# Side-chain changes in a minibinder against a Maricaulaceae toxin

The target was a toxin from Maricaulaceae, or possibly one domain of it.

Target sequence: MAEFRLSPAAITDLEGIWHDTCSDWSEQQADAYIGQLFDAFAAMAEFPLAGKAADDIRLGYRRQRCGSHVIFYRPQDFGVEIVRILHGQMLAQLHL

Starting minibinder: MEDFADLSIAQLLMFMIILVLKIRKIRKKKNNKKNKEKEKELIRKLQKIMYEYIKRSPDGSKKIIEQILSLL

This is the structural model for those sequences.
């Protein structure tokens, strides 16, 4: 059975996302958005190679967009490890 | 009304994180009776979900739970 696991950094990323969504919208919308992210994690575990390669950041990493964020993960024998969840705006800043 | 026994392992993990974040938020609000009662309710729910999660995932659960609780 394919599973996902959250890195410590990904848990911290989820904290920031929840807090920011609460500030900008509501707790209900923050809870729902976290749910969308968890649905995406499960889908990545089912299809670990569906995301885009992110070897430019680190060899073996992959990435997939969910909402306003990009989920960075790496395929594992159990499924995937969720490594980071970064806002798309932050990725543009890194690229530029 | 929500029965924690019907939740998947992924859903239990999600709700543990959400509940910890809600507890942290309520702790930053004014210290009054309403907020204290809300905090107690959230902690009780978190304890129940942690128990169910550990029961289903005994070998791997300690590290992830410690990580989640460190948010408090």
């Amino acid at each position: 059975m394919a599973e996902f696991r959250l890195s410590p950094a990904a848990i911290t990323d989820l904290e920031g996302i929840w807090h920011d969504t609460c500030s900008d919208w509501s707790e209900q919308q923050a809870d729902a958005y976290i749910g969308q992210l968890f649905d995406a994690f499960a889908a990545m575990a089912e299809f670990p190679l569906a995301g885009k390669a992110a070897d430019d950041i680190r060899l073996g990493y992959r990435r997939q967009r969910c909402g306003s964020h990009v989920i960075f993960y790496r395929p594992q024998d159990f499924g995937v490890e969720i490594v980071r969840i970064l806002h798309g705006q932050m990725l543009a800043q890194l690229h530029l | 009304m929500e029965d924690f026994a019907d939740l998947s392992i992924a859903q239990l993990l999600m709700f543990m994180i959400i509940l910890v974040l809600k507890i942290r938020k309520i702790r930053k609000k004014k210290n009054n009776k309403k907020n204290k009662e809300k905090e107690k309710e959230l902690i009780r729910k978190l304890q129940k979900i942690m128990y169910e999660y550990i029961k289903r995932s005994p070998d791997g659960s300690k590290k992830i739970i410690e990580q989640i609780l460190s948010l408090l």

All structures and binding effects described here were predicted by computation, and none was measured experimentally.

## 1. A10V, K25L and L71F

Combining A10V, K25L and L71F gave a predicted loss relative to the starting design. In the binder's first helix, V10 left target F4 for F38 and A42, while L25 stayed against target W18 but could not replace the lysine's salt bridge to E27. In the third helix, F71 kept target I11 and exchanged E15 for P8. Binder K22 picked up a bridge to target E27, but this evidently did not offset the combined changes.

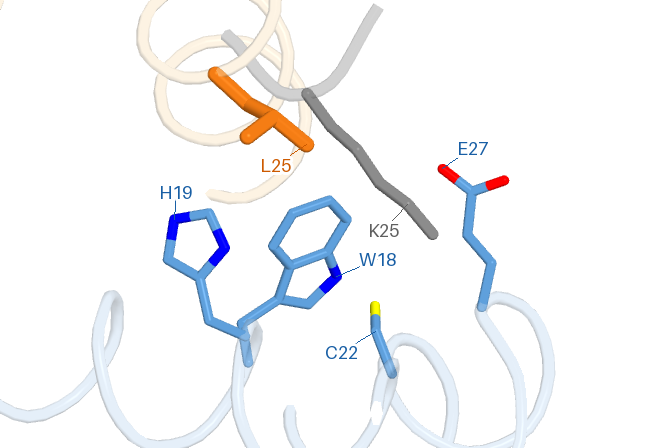
K25L near target W18, H19, C22 and E27, with the old side chain gray, the new one orange and target residues blue. Dashes in these pictures mark polar contacts in a single prediction; the text follows the consensus of the predictions, so the two can differ.

## 2. I18Q, L21I and R24Q

With I18Q, L21I and R24Q, the binder was far less likely to bind, by the model, and could not be placed reliably. Originally, binder I18 lay against target D31 and I34, L21 against target E15 and W18, and R24 formed a salt bridge with E15. Making a hydrophobic contact polar, reshaping another and removing a charge could each have contributed.

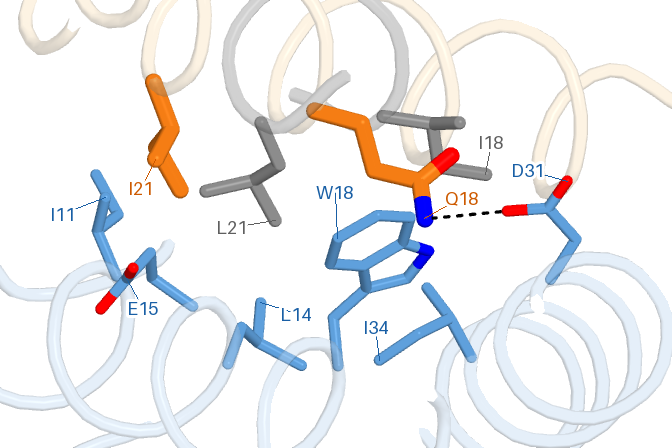
I18Q and L21I with target I11, L14, E15, W18, D31 and I34.

## 3. K25F

K25F alone produced a large predicted loss. The phenylalanine touched target W18 and H19, but the salt bridge to E27 was gone. Elsewhere, binder A10 lost target F4, and binder K63 came close to the like-charged target R5. A new hydrogen bond from binder Q67 to the backbone of target L6 did not compensate. Lysine probably suits position 25 because its carbon chain can rest on the tryptophan while its charged tip reaches the glutamate.

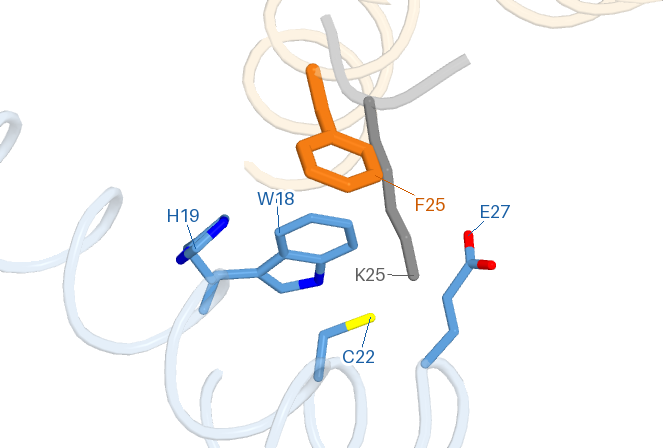
K25F beside target W18, H19, C22 and E27.

## 4. M14R, K25N and Q67K

The variant carrying M14R, K25N and Q67K showed a predicted loss. Binder R14 retained target F38 but traded I34 for G35. N25 still met target W18, with a hydrogen bond to E27 replacing the salt bridge. In the third helix, K67 kept target I11, added P8 and hydrogen-bonded to T12. The weaker pairing with E27 is a plausible cause, although three simultaneous mutations leave that open.

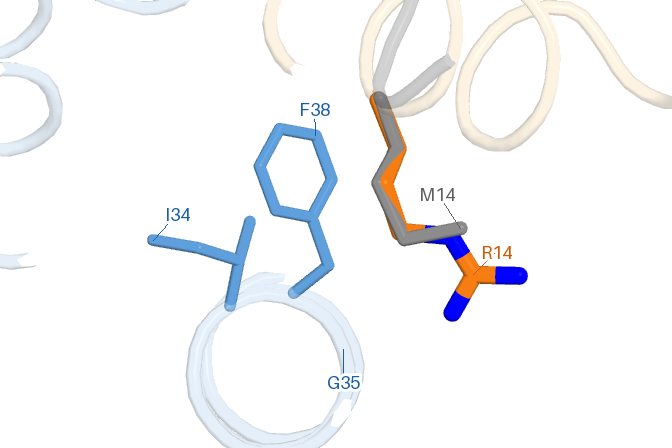
M14R with target I34, G35 and F38.

## 5. L13E, L21I and R24M

A large predicted loss followed L13E, L21I and R24M, and no dependable complex emerged. Binder L13 had rested on target L6 and F38, a nonpolar surface where a carboxylate would be costly to bury. Methionine could not reproduce the salt bridge from binder R24 to target E15, and isoleucine altered the shape presented to W18.

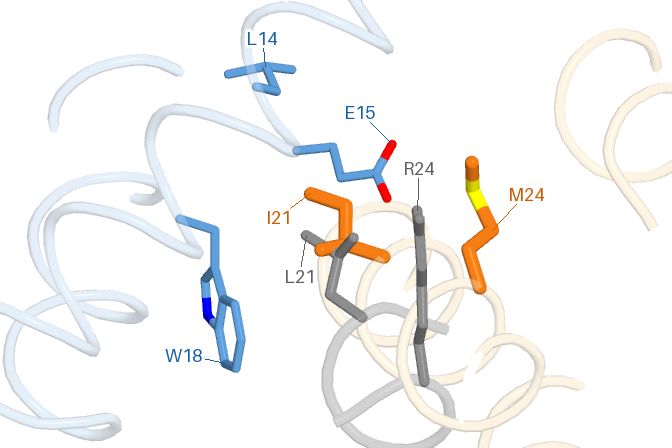
L21I and R24M next to target L14, E15 and W18.

## 6. L21T, Q67I and L71I

Together, L21T, Q67I and L71I made binding much less likely, by the model. Binder T21 still touched target E15 and W18, but offered less nonpolar surface than leucine. I67 added target P8 to its contact with I11, whereas I71 lost I11 and kept only E15. All three new residues branch at the β-carbon, which suits helices less well and may have compounded the thinner packing.

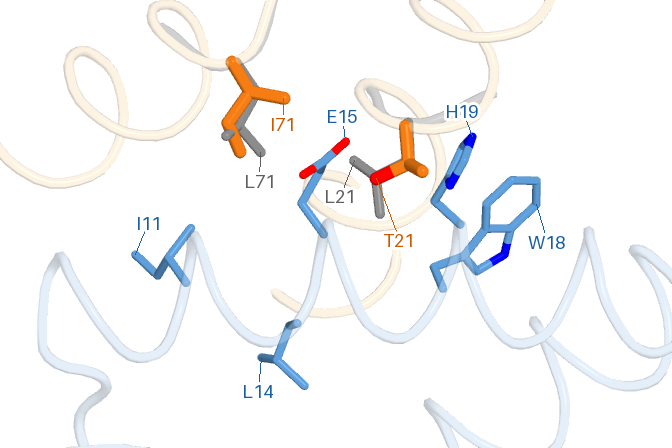
L21T and L71I among target I11, L14, E15, W18 and H19.

## 7. L21I, K22E and Q67L

The mutations L21I, K22E and Q67L brought a large predicted loss, leaving the binder's position uncertain. Binder K22 had lain against target W18 and paired with D31, so reversing its charge probably introduced repulsion. Q67L changed a residue that had touched target I11. L21I had now appeared in three variants without a reliable complex, but always with other mutations, so its own effect remained unknown.

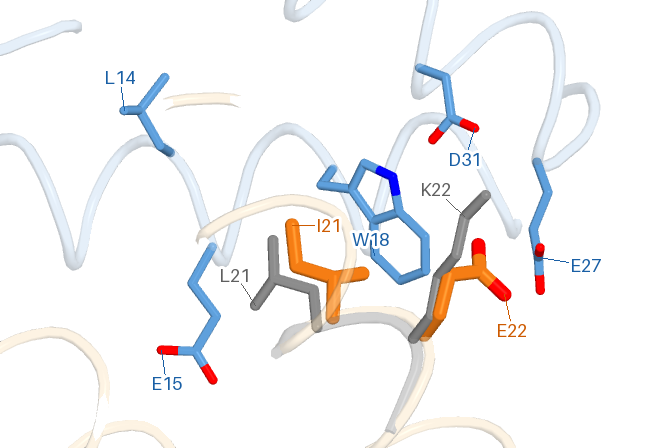
L21I and K22E, overlaid on the earlier design's pose, with target L14, E15, W18, E27 and D31.

## 8. L71V

On its own, L71V resulted in a predicted loss. The binder's leucine had reached target I11 and E15, whereas valine, one carbon shorter, only grazed them. This suggests that position 71 needs enough length to span the gap between the third helix and the target.

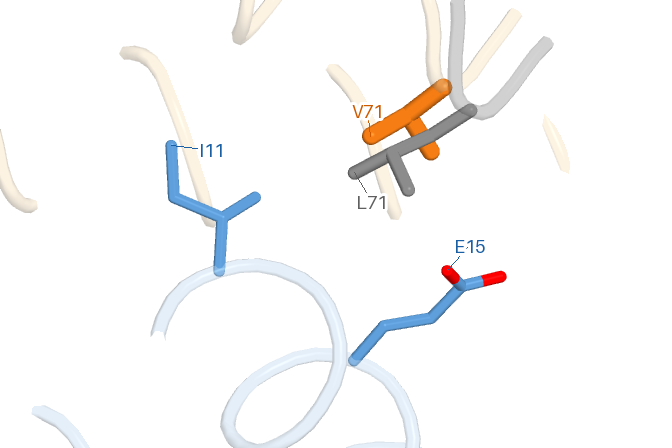
L71V opposite target I11 and E15.

## 9. L13I, K22Y and R24F

The model rated the L13I, K22Y and R24F variant far less likely to bind and found no trustworthy arrangement for it. L13I reshaped the contact with target L6 and F38. The two aromatic substitutions removed the binder's salt bridges to target D31 and E15, and losing both charges beside an acidic surface is a likely explanation.

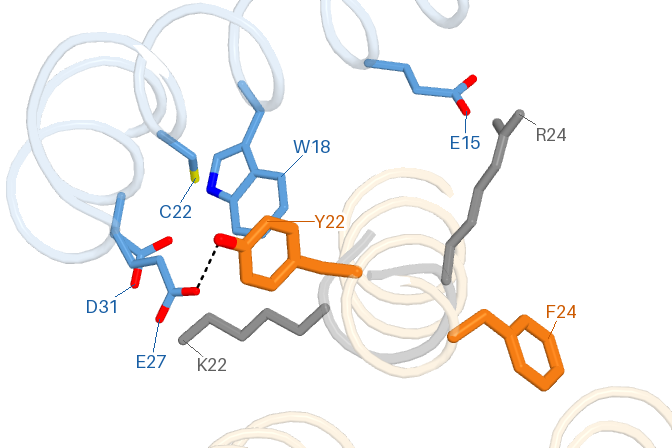
K22Y and R24F with target E15, W18, C22, E27 and D31.

## 10. L21F

The single mutation L21F gave a predicted gain. Phenylalanine preserved the leucine's contacts with target E15 and W18 and also reached target L14. Nearby, binder K22 gained a contact with target E27, and binder R24 settled against E15. The larger ring probably filled this hydrophobic site more completely while leaving the surrounding charges in place. This variant replaced the starting design as the current lead.

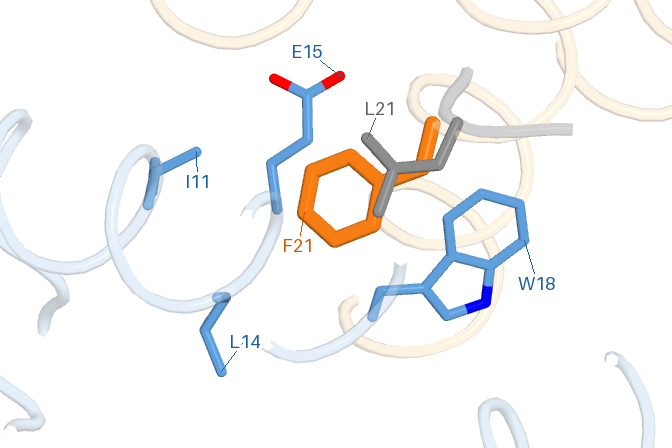
L21F with target I11, L14, E15 and W18.

## 11. M14I, F21Y and Q67Y

Introducing M14I, F21Y and Q67Y into the current lead caused a large predicted loss, with no credible docking position. In the lead, binder M14 touched target I34 and F38, and Q67 touched target P8 and I11. Tyrosine at 21 may have pushed a hydroxyl into the nonpolar site by target L14 and W18, but branching at 14 or bulk at 67 could equally have interfered.

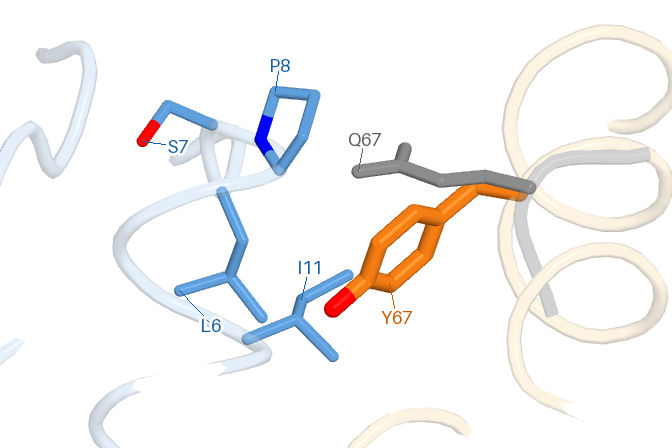
Q67Y, overlaid on the earlier design's pose, with target L6, S7, P8 and I11.

## 12. M14K

M14K left predicted binding essentially unchanged and was not retained. The binder's lysine gave up target I34 but stayed against F38. Its long carbon chain presumably stood in for much of the methionine, and the I34 contact from this position appeared dispensable.

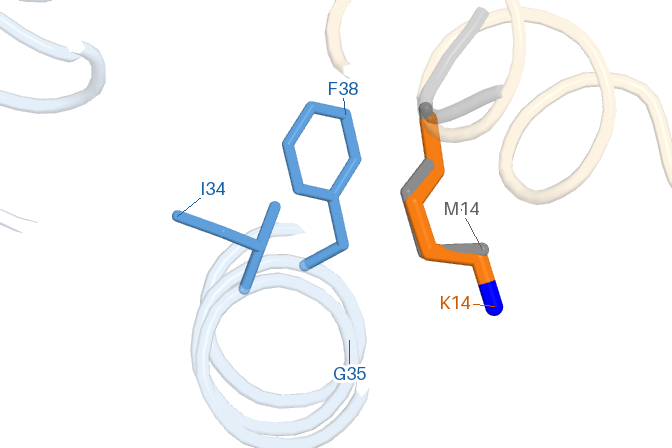
M14K beside target I34, G35 and F38.

## 13. A10P, M14Q and F21N

For A10P, M14Q and F21N, the result was a large predicted loss. Binder P10 remained on target F4, and Q14 kept only F38. N21 touched target E15 and W18 but no longer reached L14, which binder I17 now contacted. Binder L13 also lost target F4. Replacing the ring with a small polar amide was probably the main cost, although it was not tested separately.

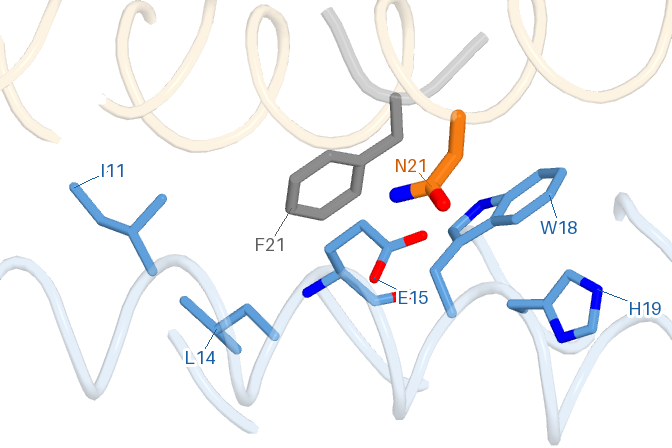
F21N with target I11, L14, E15, W18 and H19.

## 14. I18L

With I18L alone, the binder was about as likely to bind as the current lead, by the model, so the lead stood. Leucine met the same target residues as isoleucine, D31 and I34. The site seemed to accept either shape of a similarly sized hydrophobic side chain.

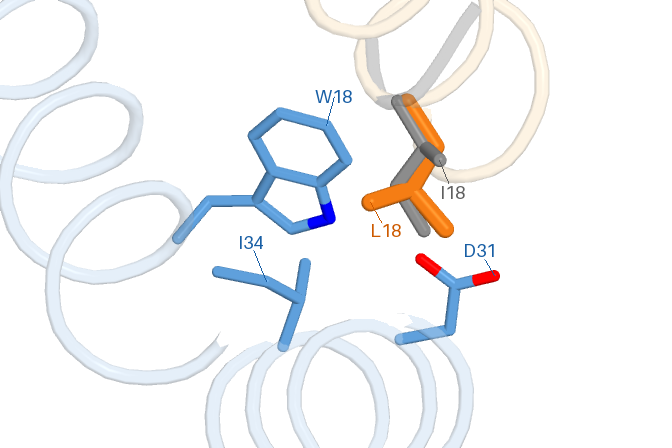
I18L near target W18, D31 and I34.

## 15. I18L, Q67E and L71R

Combining I18L with Q67E and L71R yielded a predicted gain. Binder L18 now touched target W18 as well as D31 and I34, while E67 kept target P8 and released I11. In the current lead, L71 had only brushed target I11. Arginine lay against that residue and hydrogen-bonded to both T12 and the backbone of P8.

Because I18L alone had been neutral, the longer reach and polar tip of R71 offer an appealing explanation, but its share could not be separated from those of the other mutations. All three were carried forward with F21 as the current lead.

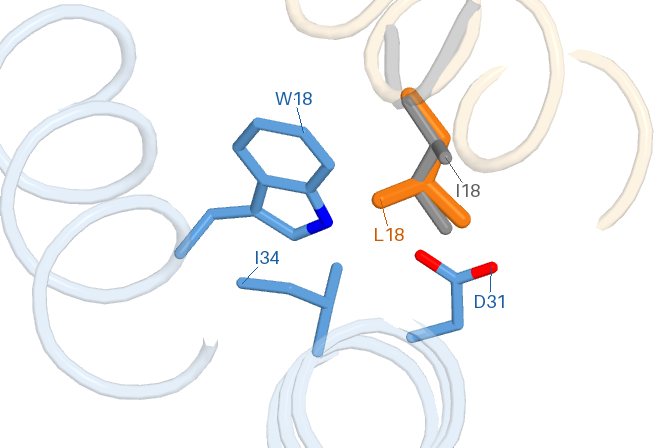
I18L in this variant, with target W18, D31 and I34.

## 16. M14K

Repeated on the updated lead, M14K again made no appreciable predicted difference and was not kept. As before, binder K14 touched target F38 but not I34, so tolerance of lysine here held in both backgrounds.

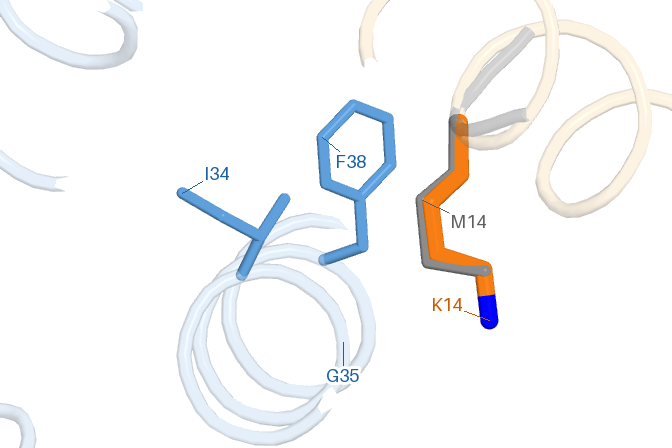
M14K with target I34, G35 and F38.

## 17. A10P, M14K and S57A

A10P, M14K and S57A together were about neutral in the predictions, and the current lead was retained. Binder P10 preserved the contact with target F4, and K14 again touched only F38. Position 57, in a binder loop, made no lasting target contact as either residue. Proline was perhaps tolerated because it lay near the start of the first helix, where it disrupts less backbone hydrogen bonding.

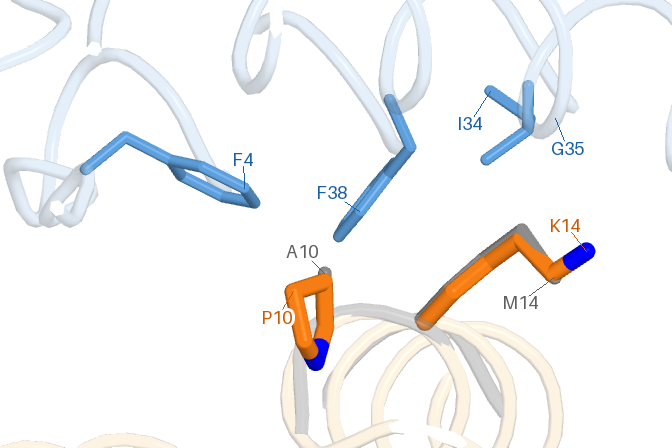
A10P and M14K with target F4, I34, G35 and F38.

## The final design and what the target favors

The best design overall was variant 15, which differed from the start by I18L, L21F, Q67E and L71R. It showed a predicted gain over the starting design and a confidently modelled interface.

Final sequence: MEDFADLSIAQLLMFMILLVFKIRKIRKKKNNKKNKEKEKELIRKLQKIMYEYIKRSPDGSKKIIEEILSRL

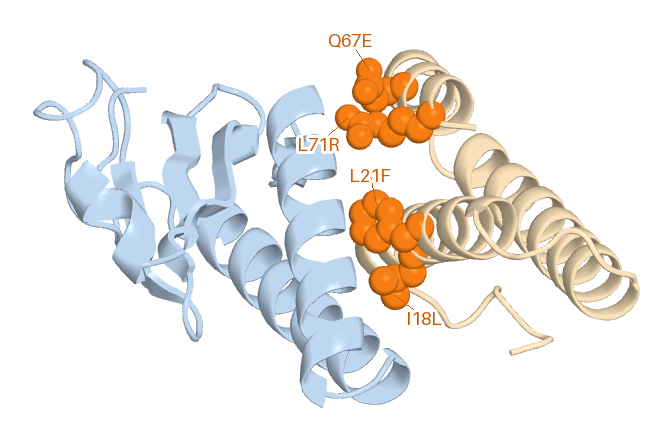
The final complex, with the target pale blue, the binder pale orange and side chains that differ from the start as orange spheres.

The predictions favored a hydrophobic stripe along the binder's first helix. It ran from A10 and L13 at target F4 and F38, through leucine or isoleucine at 18 against target I34, to F21 at target L14 and W18. Phenylalanine at 21 was the only mutation to give a predicted gain alone. Position 14 accepted methionine or lysine against target F38.

Beside this stripe, the predictions favored long, positive side chains: binder K22, R24 and K25 paired with target D31, E15 and E27. Every variant that replaced one of them showed a predicted loss, although only position 25 was tested alone. On the third helix, the preferred combination placed E67 at target P8 and R71 across I11, with hydrogen bonds to T12 and the P8 backbone.

The predictions argued against removing those positive charges or shortening position 71 to valine. With less certainty, since these mutations came only in combinations, they also disfavored a charge at 13 and polar or β-branched residues at 21.